# A nanobody interface with a folate-pathway pyrophosphokinase

Target, 2-amino-4-hydroxy-6-hydroxymethyldihydropteridine pyrophosphokinase from Alphaproteobacteria (possibly one domain of it): MYKLIYLGIGSNLNGKDNETPLQNCKKAIIELKKNINVSKISSWYKSEPVPVSNQPWFINCVVEINTNKSPLDLLDLVLSIEENFGRMRKKRNEARIIDIDIIDYKKKVIYERNKLITPHPRMHERSFVLLPFKELYPKWVHPIEKKGLQELIDNLTDKQKILKIGKK

Starting nanobody (VHH): EVQLVESGGGLVQPGRSLTLSCAASGFDFSYYVMGWYRQAPGKQRELVAAIYYRATNYADSVKGRFTISRDNAKNSIYLQMNSLRPEDTALYYCAASTNPSFEDAYWGQGTQVTVSS

In silico complex, binder last:
């Protein structure tokens, strides 16, 4: 019985008080821990913007959580945490200081109109999700495509530069 | 190139049925939420039905009358429309997105459904 849930956490903007993207991600994990059990945290990854530009690189990780929250209650928690970090102006639009995505919810295919799709519908295109996720659950299989994480990684067509920068 | 091609629209009498089809190409079909939207003259476009894998969602006005289905082998979706009413008259669009709100969706040209006596 699959009871574990995986979240992607990312930032490429300085937060309030000039906190770095890595510090933002670490604070997001602290906030998650106030509400749910975080059982595993992947290494940190640094990835190049796509398309390649002078934009700051992203810091990403994946975390394993255990919670009885429904998918929508978990989404509400995630959105609440993102909102508390606030937004920064980026050209004509505001951008979130932190992004927290529900990547996989107990290997269930979920579609809630206007709210949520799991597994995350673009995870198969994203090295910054697949690489840290494989650290935590190397035998994970996508419930729709029936492909493992290594096969999804091998199928990536994006040449985005990505670096593992360590645990902690 | 992404293409969504609708077919199956037409003129029908109230109480009758139609089946709409949408053939898709140019994207990785199984990862997309597929849907049918409709737009009547002077009204905003509205979601009729959506499907992701085996999960479906319907507008309240069509529940029990319309059925969305999906065939990944044919890269196609279908809308079976039963017990048609004059208020179902609209231009019906196929849509594809990786977003649960259909933001940044691909859209077809639409197929007209007209329900009148």
């Amino acid at each position: 019985m699959y009871k574990l849930i995986y979240l992607g956490i990312g930032s490429n903007l300085n937060g309030k008080d000039n906190e770095t993207p890595l510090q933002n991600c670490k604070k997001a994990i602290i906030e998650l821990k106030k509400n749910i059990n975080v059982s595993k945290i992947s290494s940190w990854y640094k990835s190049e913007p796509v398309p390649v530009s002078n934009q700051p690189w992203f810091i990403n990780c994946v975390v394993e959580i255990n919670t009885n929250k429904s998918p929508l209650d978990l989404l509400d928690l995630v959105l609440s945490i993102e909102e508390n970090f606030g937004r920064m102006r980026k050209k004509r639009n505001e951008a979130r200081i932190i992004d927290i995505d529900i990547i996989d919810y107990k290997k269930k295919v979920i579609y809630e109109r206007n709210k949520l799709i799991t597994p995350h519908p673009r995870m198969h295109e994203r090295s910054f999700v697949l690489l840290p996720f494989k650290e935590l659950y190397p035998k994970w299989v996508h419930p729709i495509e029936k492909k493992g994480l290594q096969e999804l990684i091998d199928n990536l067509t994006d040449k985005q530069k990505i670096l593992k920068i360590g645990k902690k | 190139e992404v293409q969504l091609v609708e077919s199956g629209g037409g003129l029908v009498q109230p109480g009758r049925s139609l089946t709409l089809s949408c053939a898709a190409s140019g994207f990785d079909f199984s990862y997309y939420v597929m849907g049918w939207y409709r737009q009547a003259p002077g009204k905003q476009r509205e979601l009729v039905a959506a499907i992701y894998y085996r999960a479906t969602n319907y507008a309240d006005s069509v529940k029990g009358r319309f059925t969305i289905s999906r065939d990944n082998a044919k890269n196609s979706i279908y809308l079976q429309m039963n017990s048609l009413r004059p208020e179902d008259t609209a231009l019906y669009y196929c849509a594809a997105s990786t977003n649960p709100s259909f933001e940044d969706a691909y859209w077809g040209q639409g197929t007209q459904v007209t329900v009148s006596s």

The site spans target strands and loops from V109 to R122, helix residues H124, E125 and L152, and a loop bearing H142, I144, E145 and K147. Target V109, Y111, I117 and I144 offer a largely hydrophobic patch among polar and charged neighbors.

Structures and outcomes alike are computed, with a model's assessment of the interface standing in for experiment. Numbering is sequential along each chain, not an antibody scheme. Every substitution is in the binder and is compared with the running best.

## The CDR loops around the site

Q: Binder S101, in CDR3, only grazes target N114. What does S101N do?

A: Predicted affinity is about the same, so the starting design remains the running best. The asparagine rests against N114 and binder T98 gains a hydrogen bond to target R122, without evident benefit.

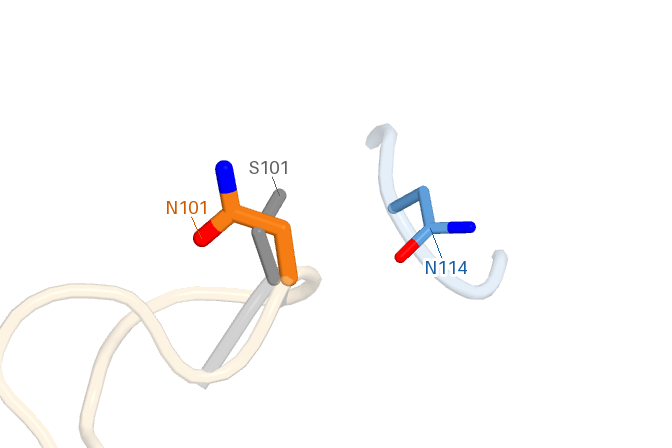
S101N beside target N114, with the old side chain gray, the new one orange and the target blue. Each close-up shows one of several predicted models, with close polar atoms joined by dashes; only those that persist from model to model count as bonds in the text.

Q: Binder Y31, in CDR1, lies against target H124, H142 and E145. How does Y31E fare?

A: It is strongly disfavored by the calculation and is dropped. The model cannot place the binder reliably, so there are no new contacts to interpret. Losing the ring and bringing a negative charge near E145 may both hurt.

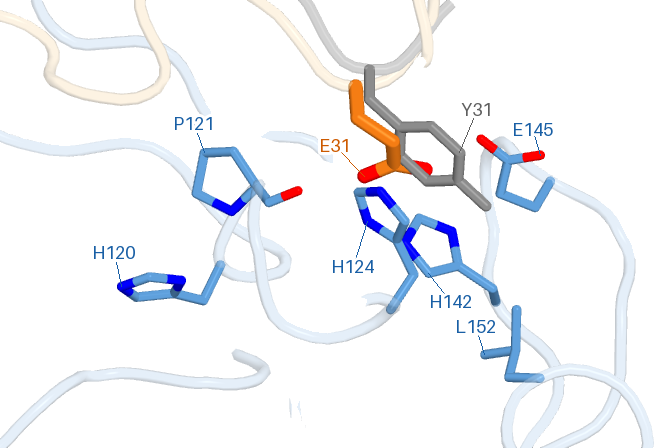
Y31E with target residues including H124, H142 and E145.

Q: Binder A55, in CDR2, just reaches target Y111. What follows from A55V?

A: The design is a better predicted binder and becomes the running best. Valine sits against Y111, probably covering aromatic surface that alanine is too short to bury.

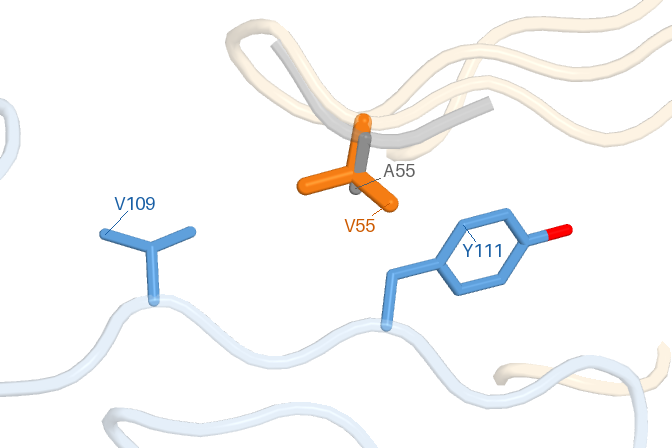
A55V beside target V109 and Y111.

Q: Binder D104, in CDR3, makes no consistent contact with the target. Does D104G matter?

A: The calculation is essentially indifferent, and D104 stays. Glycine makes no lasting contact either, as expected for a position outside the interface.

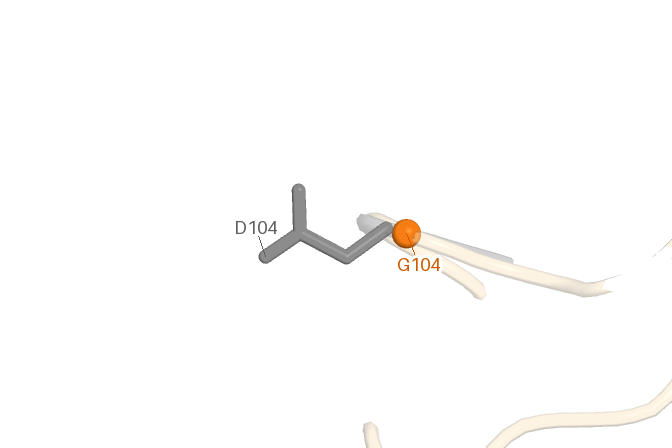
D104G, with no target residue near enough to draw.

## CDR2 and CDR3 at the hydrophobic patch

Q: Binder Y53, in CDR2, leans on target V109 and I144. What happens with Y53G?

A: Predicted affinity is higher, and G53 joins V55 in the running best. Glycine hardly reaches either residue, but its neighbors gain: binder Y52 hydrogen-bonds to the backbone of target P119, binder V55 meets target V109, and binder N57 meets target Y111. Removing the ring may let the loop settle more closely.

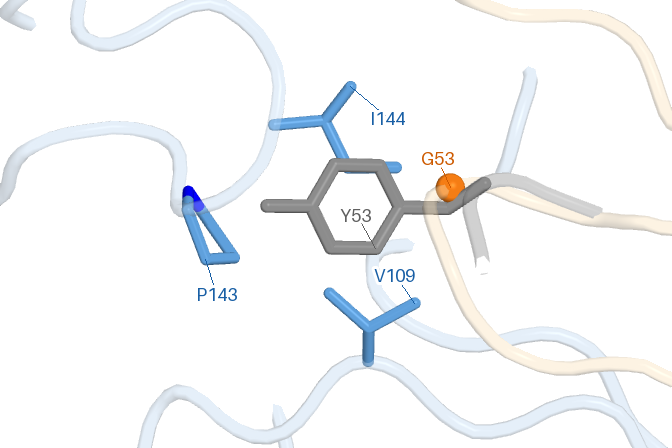
Y53G near target V109, P143 and I144.

Q: Binder N99, in CDR3, brushes target I117. What is the effect of N99D?

A: It performs about equally in silico and is not kept. Aspartate makes the same faint contact, suggesting that this side chain contributes little to the interface.

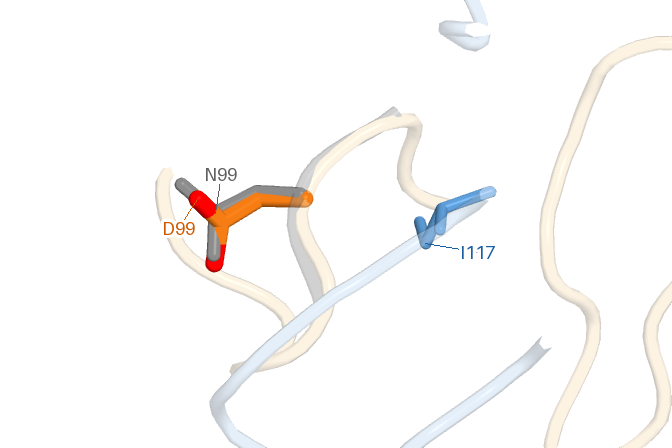
N99D beside target I117.

Q: Binder Y52 contacts target V109, Y111, I117 and I144 and hydrogen-bonds to the P119 backbone. How does Y52R compare?

A: The design is far less likely to bind, by the model, so Y52 stays. Arginine loses V109 but keeps the other packing partners and hydrogen-bonds to the backbone of target T118 and P119. Binder S101 also gains contact with target N114. The likely cost is a charge buried in a hydrophobic patch.

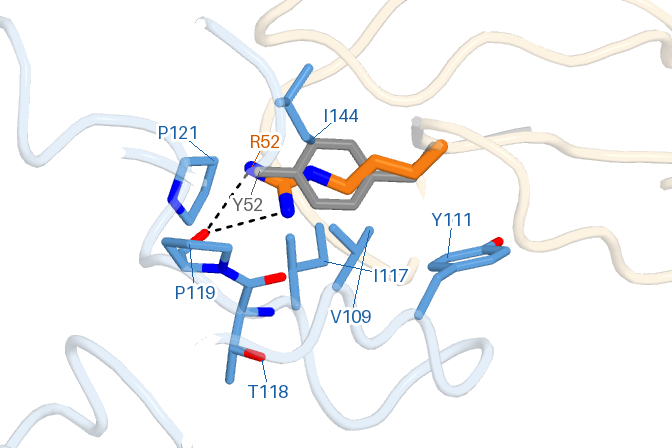
Y52R among target residues including V109, Y111, I117, T118, P119 and I144.

Q: What about Y52K, replacing the same tyrosine on the same patch?

A: This too is a much poorer predicted binder and is discarded. Lysine touches target Y111, I117 and I144 but loses V109 and the P119 hydrogen bond, while binder S101 again meets target N114. Both steps suggest that a flexible, positive chain cannot stand in for the ring.

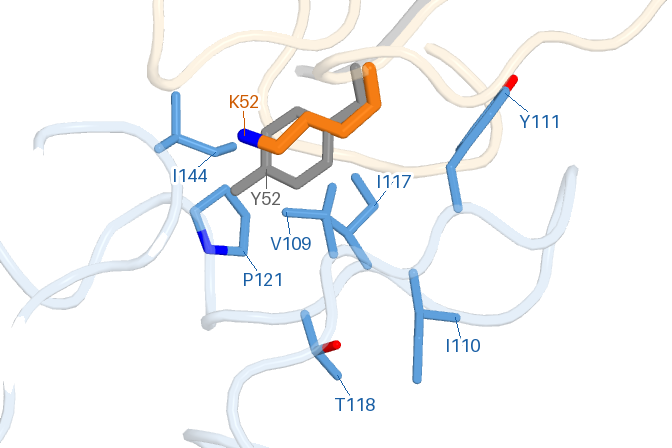
Y52K among target residues including V109, Y111, I117 and I144.

## Target Y111 through I117

Q: Binder P100, in CDR3, nestles against target N114, K115, L116 and I117, with a backbone-to-backbone hydrogen bond to N114. What comes of P100D?

A: Predicted affinity is far lower, and proline is retained. Aspartate keeps that bond and adds hydrogen bonds to the backbone of target N114, K115 and L116, but loses the packing against L116. Binder T98 trades contact with target P121 for a hydrogen bond to target R122, and binder N57 leaves target R113. The new bonds probably cannot repay the loss of proline's rigid, nonpolar ring.

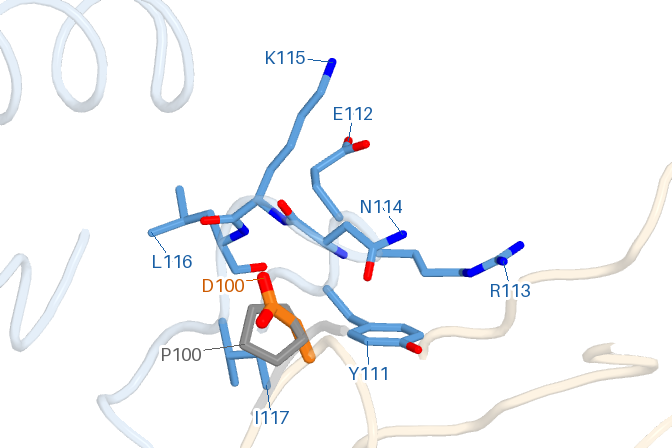
P100D beside the target stretch from Y111 to I117.

Q: Binder V33, in CDR1, sits against target Y111 and I117. Where does V33G lead?

A: It underperforms badly in silico and is set aside. No dependable arrangement of the complex emerges. Removing the valine side chain plausibly leaves a gap over the hydrophobic patch, and glycine may also loosen the local backbone.

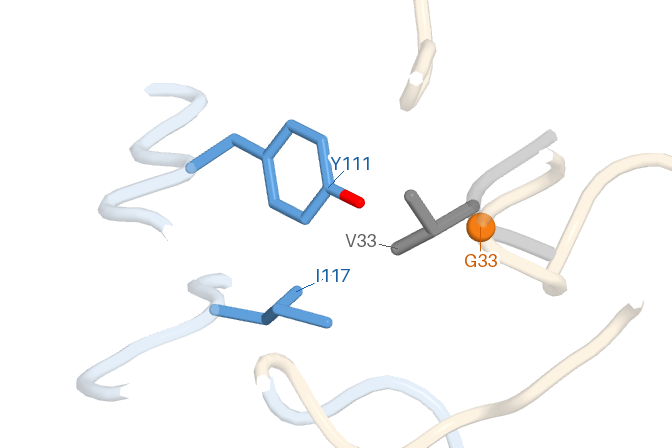
V33G with target Y111 and I117.

Q: Back at binder P100, which lines target N114 through I117, what does P100L do?

A: The calculation heavily disfavors it, leaving the running best unchanged. Leucine keeps the same partners and the backbone hydrogen bond, although binder N57 loses target R113. These contacts hardly explain so large a drop. Since aspartate also fares poorly, proline's constraint on the loop's shape may be what matters.

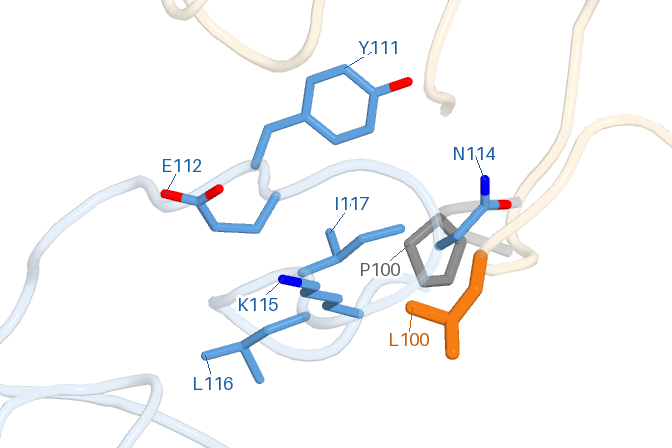
P100L near target residues including N114, K115, L116 and I117.

## CDR2 beside target V109

Q: Binder G53 scarcely reaches target V109 and I144. How does G53I turn out?

A: It is about as likely to bind, by the model, and G53 stays. Isoleucine contacts target V109, P143 and I144. Binder S30 and Y31 gain target I144, and binder R54 gains target V109. In exchange, S30 and Y31 lose their interactions with target E145, and binder Y52 loses I144. Gains and losses appear to cancel, so this position need not be tiny.

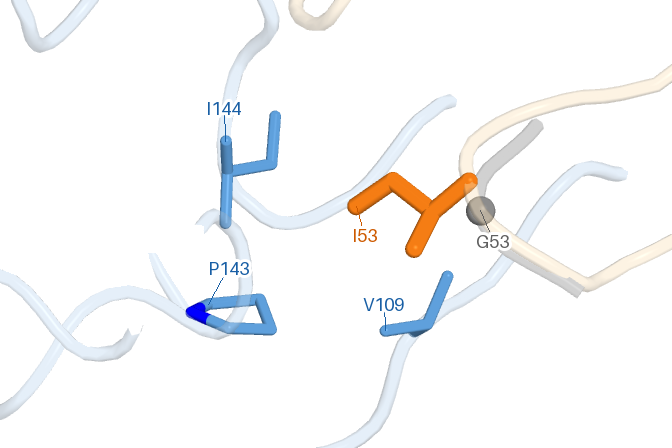
G53I near target V109, P143 and I144.

Q: Binder V55 rests on target V109 and Y111. What is the result of V55K?

A: Predicted affinity is lower, so valine remains. Lysine keeps V109 but loses Y111, while binder N57 gains a hydrogen bond to target R113. With alanine also behind valine, the position seems to suit a nonpolar side chain of moderate size.

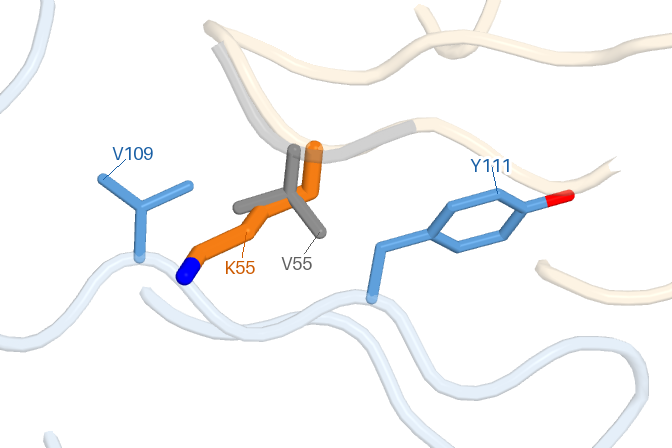
V55K beside target V109 and Y111.

## Around target H124 and Y111

Q: Binder D28, in CDR1, lightly touches target H124. What does D28E change?

A: The prediction scarcely moves, and D28 is kept. The longer glutamate hydrogen-bonds to H124, but such a bond may be worth little where water competes for it.

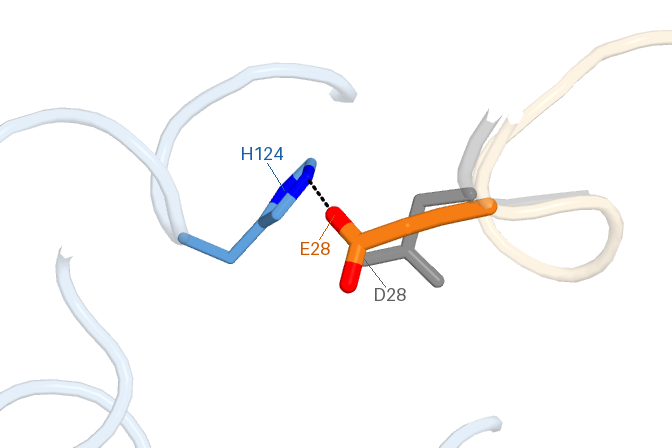
D28E beside target H124.

Q: Binder Y31 still lies against target H124, H142 and E145. How is Y31P received?

A: It makes a far poorer predicted binder and is not carried forward. Proline retains only H124, though binder Y52 gains target T118. Together with Y31E, this suggests that the surface calls for a broad side chain such as tyrosine.

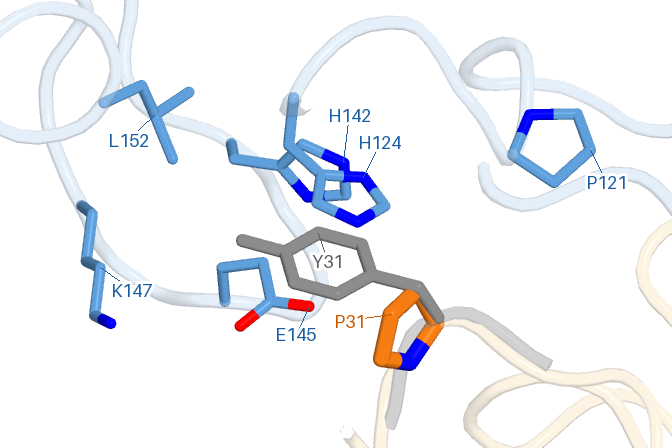
Y31P with target residues including H124, H142 and E145.

Q: Binder F102, in CDR3, skims target Y111. What happens with F102W?

A: It outperforms the running best in silico and takes its place. Tryptophan hydrogen-bonds to Y111, presumably through the ring NH that phenylalanine lacks, which may explain the gain. Binder Y52 also picks up target T118, while binder V55 loses target Y111 and binder N57 loses target R113.

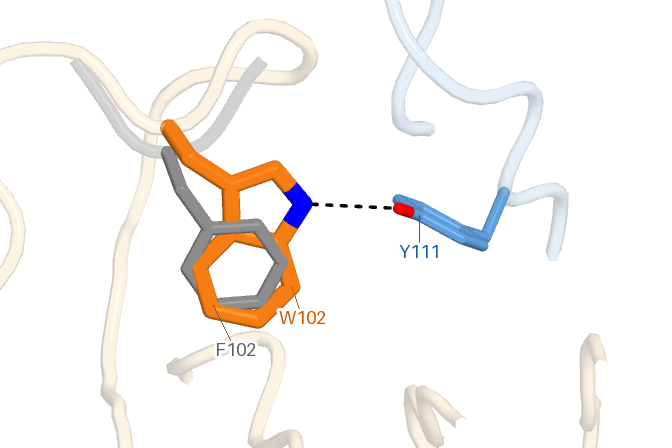
F102W beside target Y111.

## The whole interface

The best design overall carries A55V, Y53G and F102W: EVQLVESGGGLVQPGRSLTLSCAASGFDFSYYVMGWYRQAPGKQRELVAAIYGRVTNYADSVKGRFTISRDNAKNSIYLQMNSLRPEDTALYYCAASTNPSWEDAYWGQGTQVTVSS

Its predicted affinity is far higher than that of the starting design, and its interface is modelled with confidence.

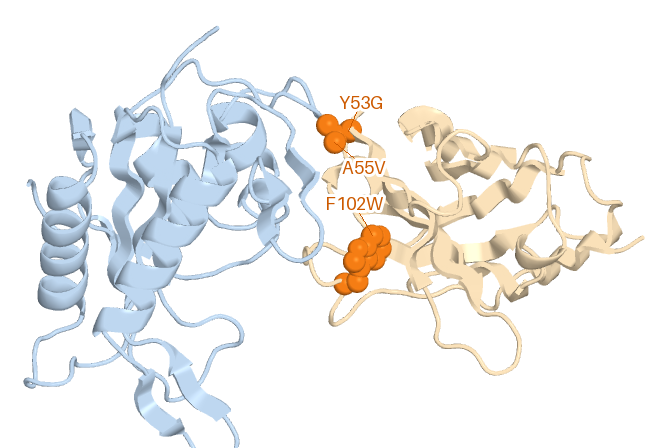
The final complex, with the target pale blue, the binder pale orange and the side chains changed by A55V, Y53G and F102W as orange spheres.

The predictions favor an interface carried by binder Y31, V33, Y52 and P100, where every replacement tried is strongly disfavored. Tyrosine suits position 31, spanning target H124, H142 and E145, and position 52, combining hydrophobic packing with a hydrogen bond to the target P119 backbone. Position 33 appears to need a nonpolar side chain over target Y111 and I117, and position 100 a proline along target N114 to I117.

Around this core, the model prefers glycine or isoleucine to tyrosine at binder position 53, valine at 55, and tryptophan at 102, where it can hydrogen-bond to target Y111. The substitutions tried at binder positions 28, 99, 101 and 104 make little difference.

The predictions argue against stripping side chains from the core, and against the charges tried: negative at binder positions 31 and 100, positive at 52 and 55. Extra hydrogen bonds alone are a poor guide to predicted affinity, especially when they come at the expense of a well-fitted ring.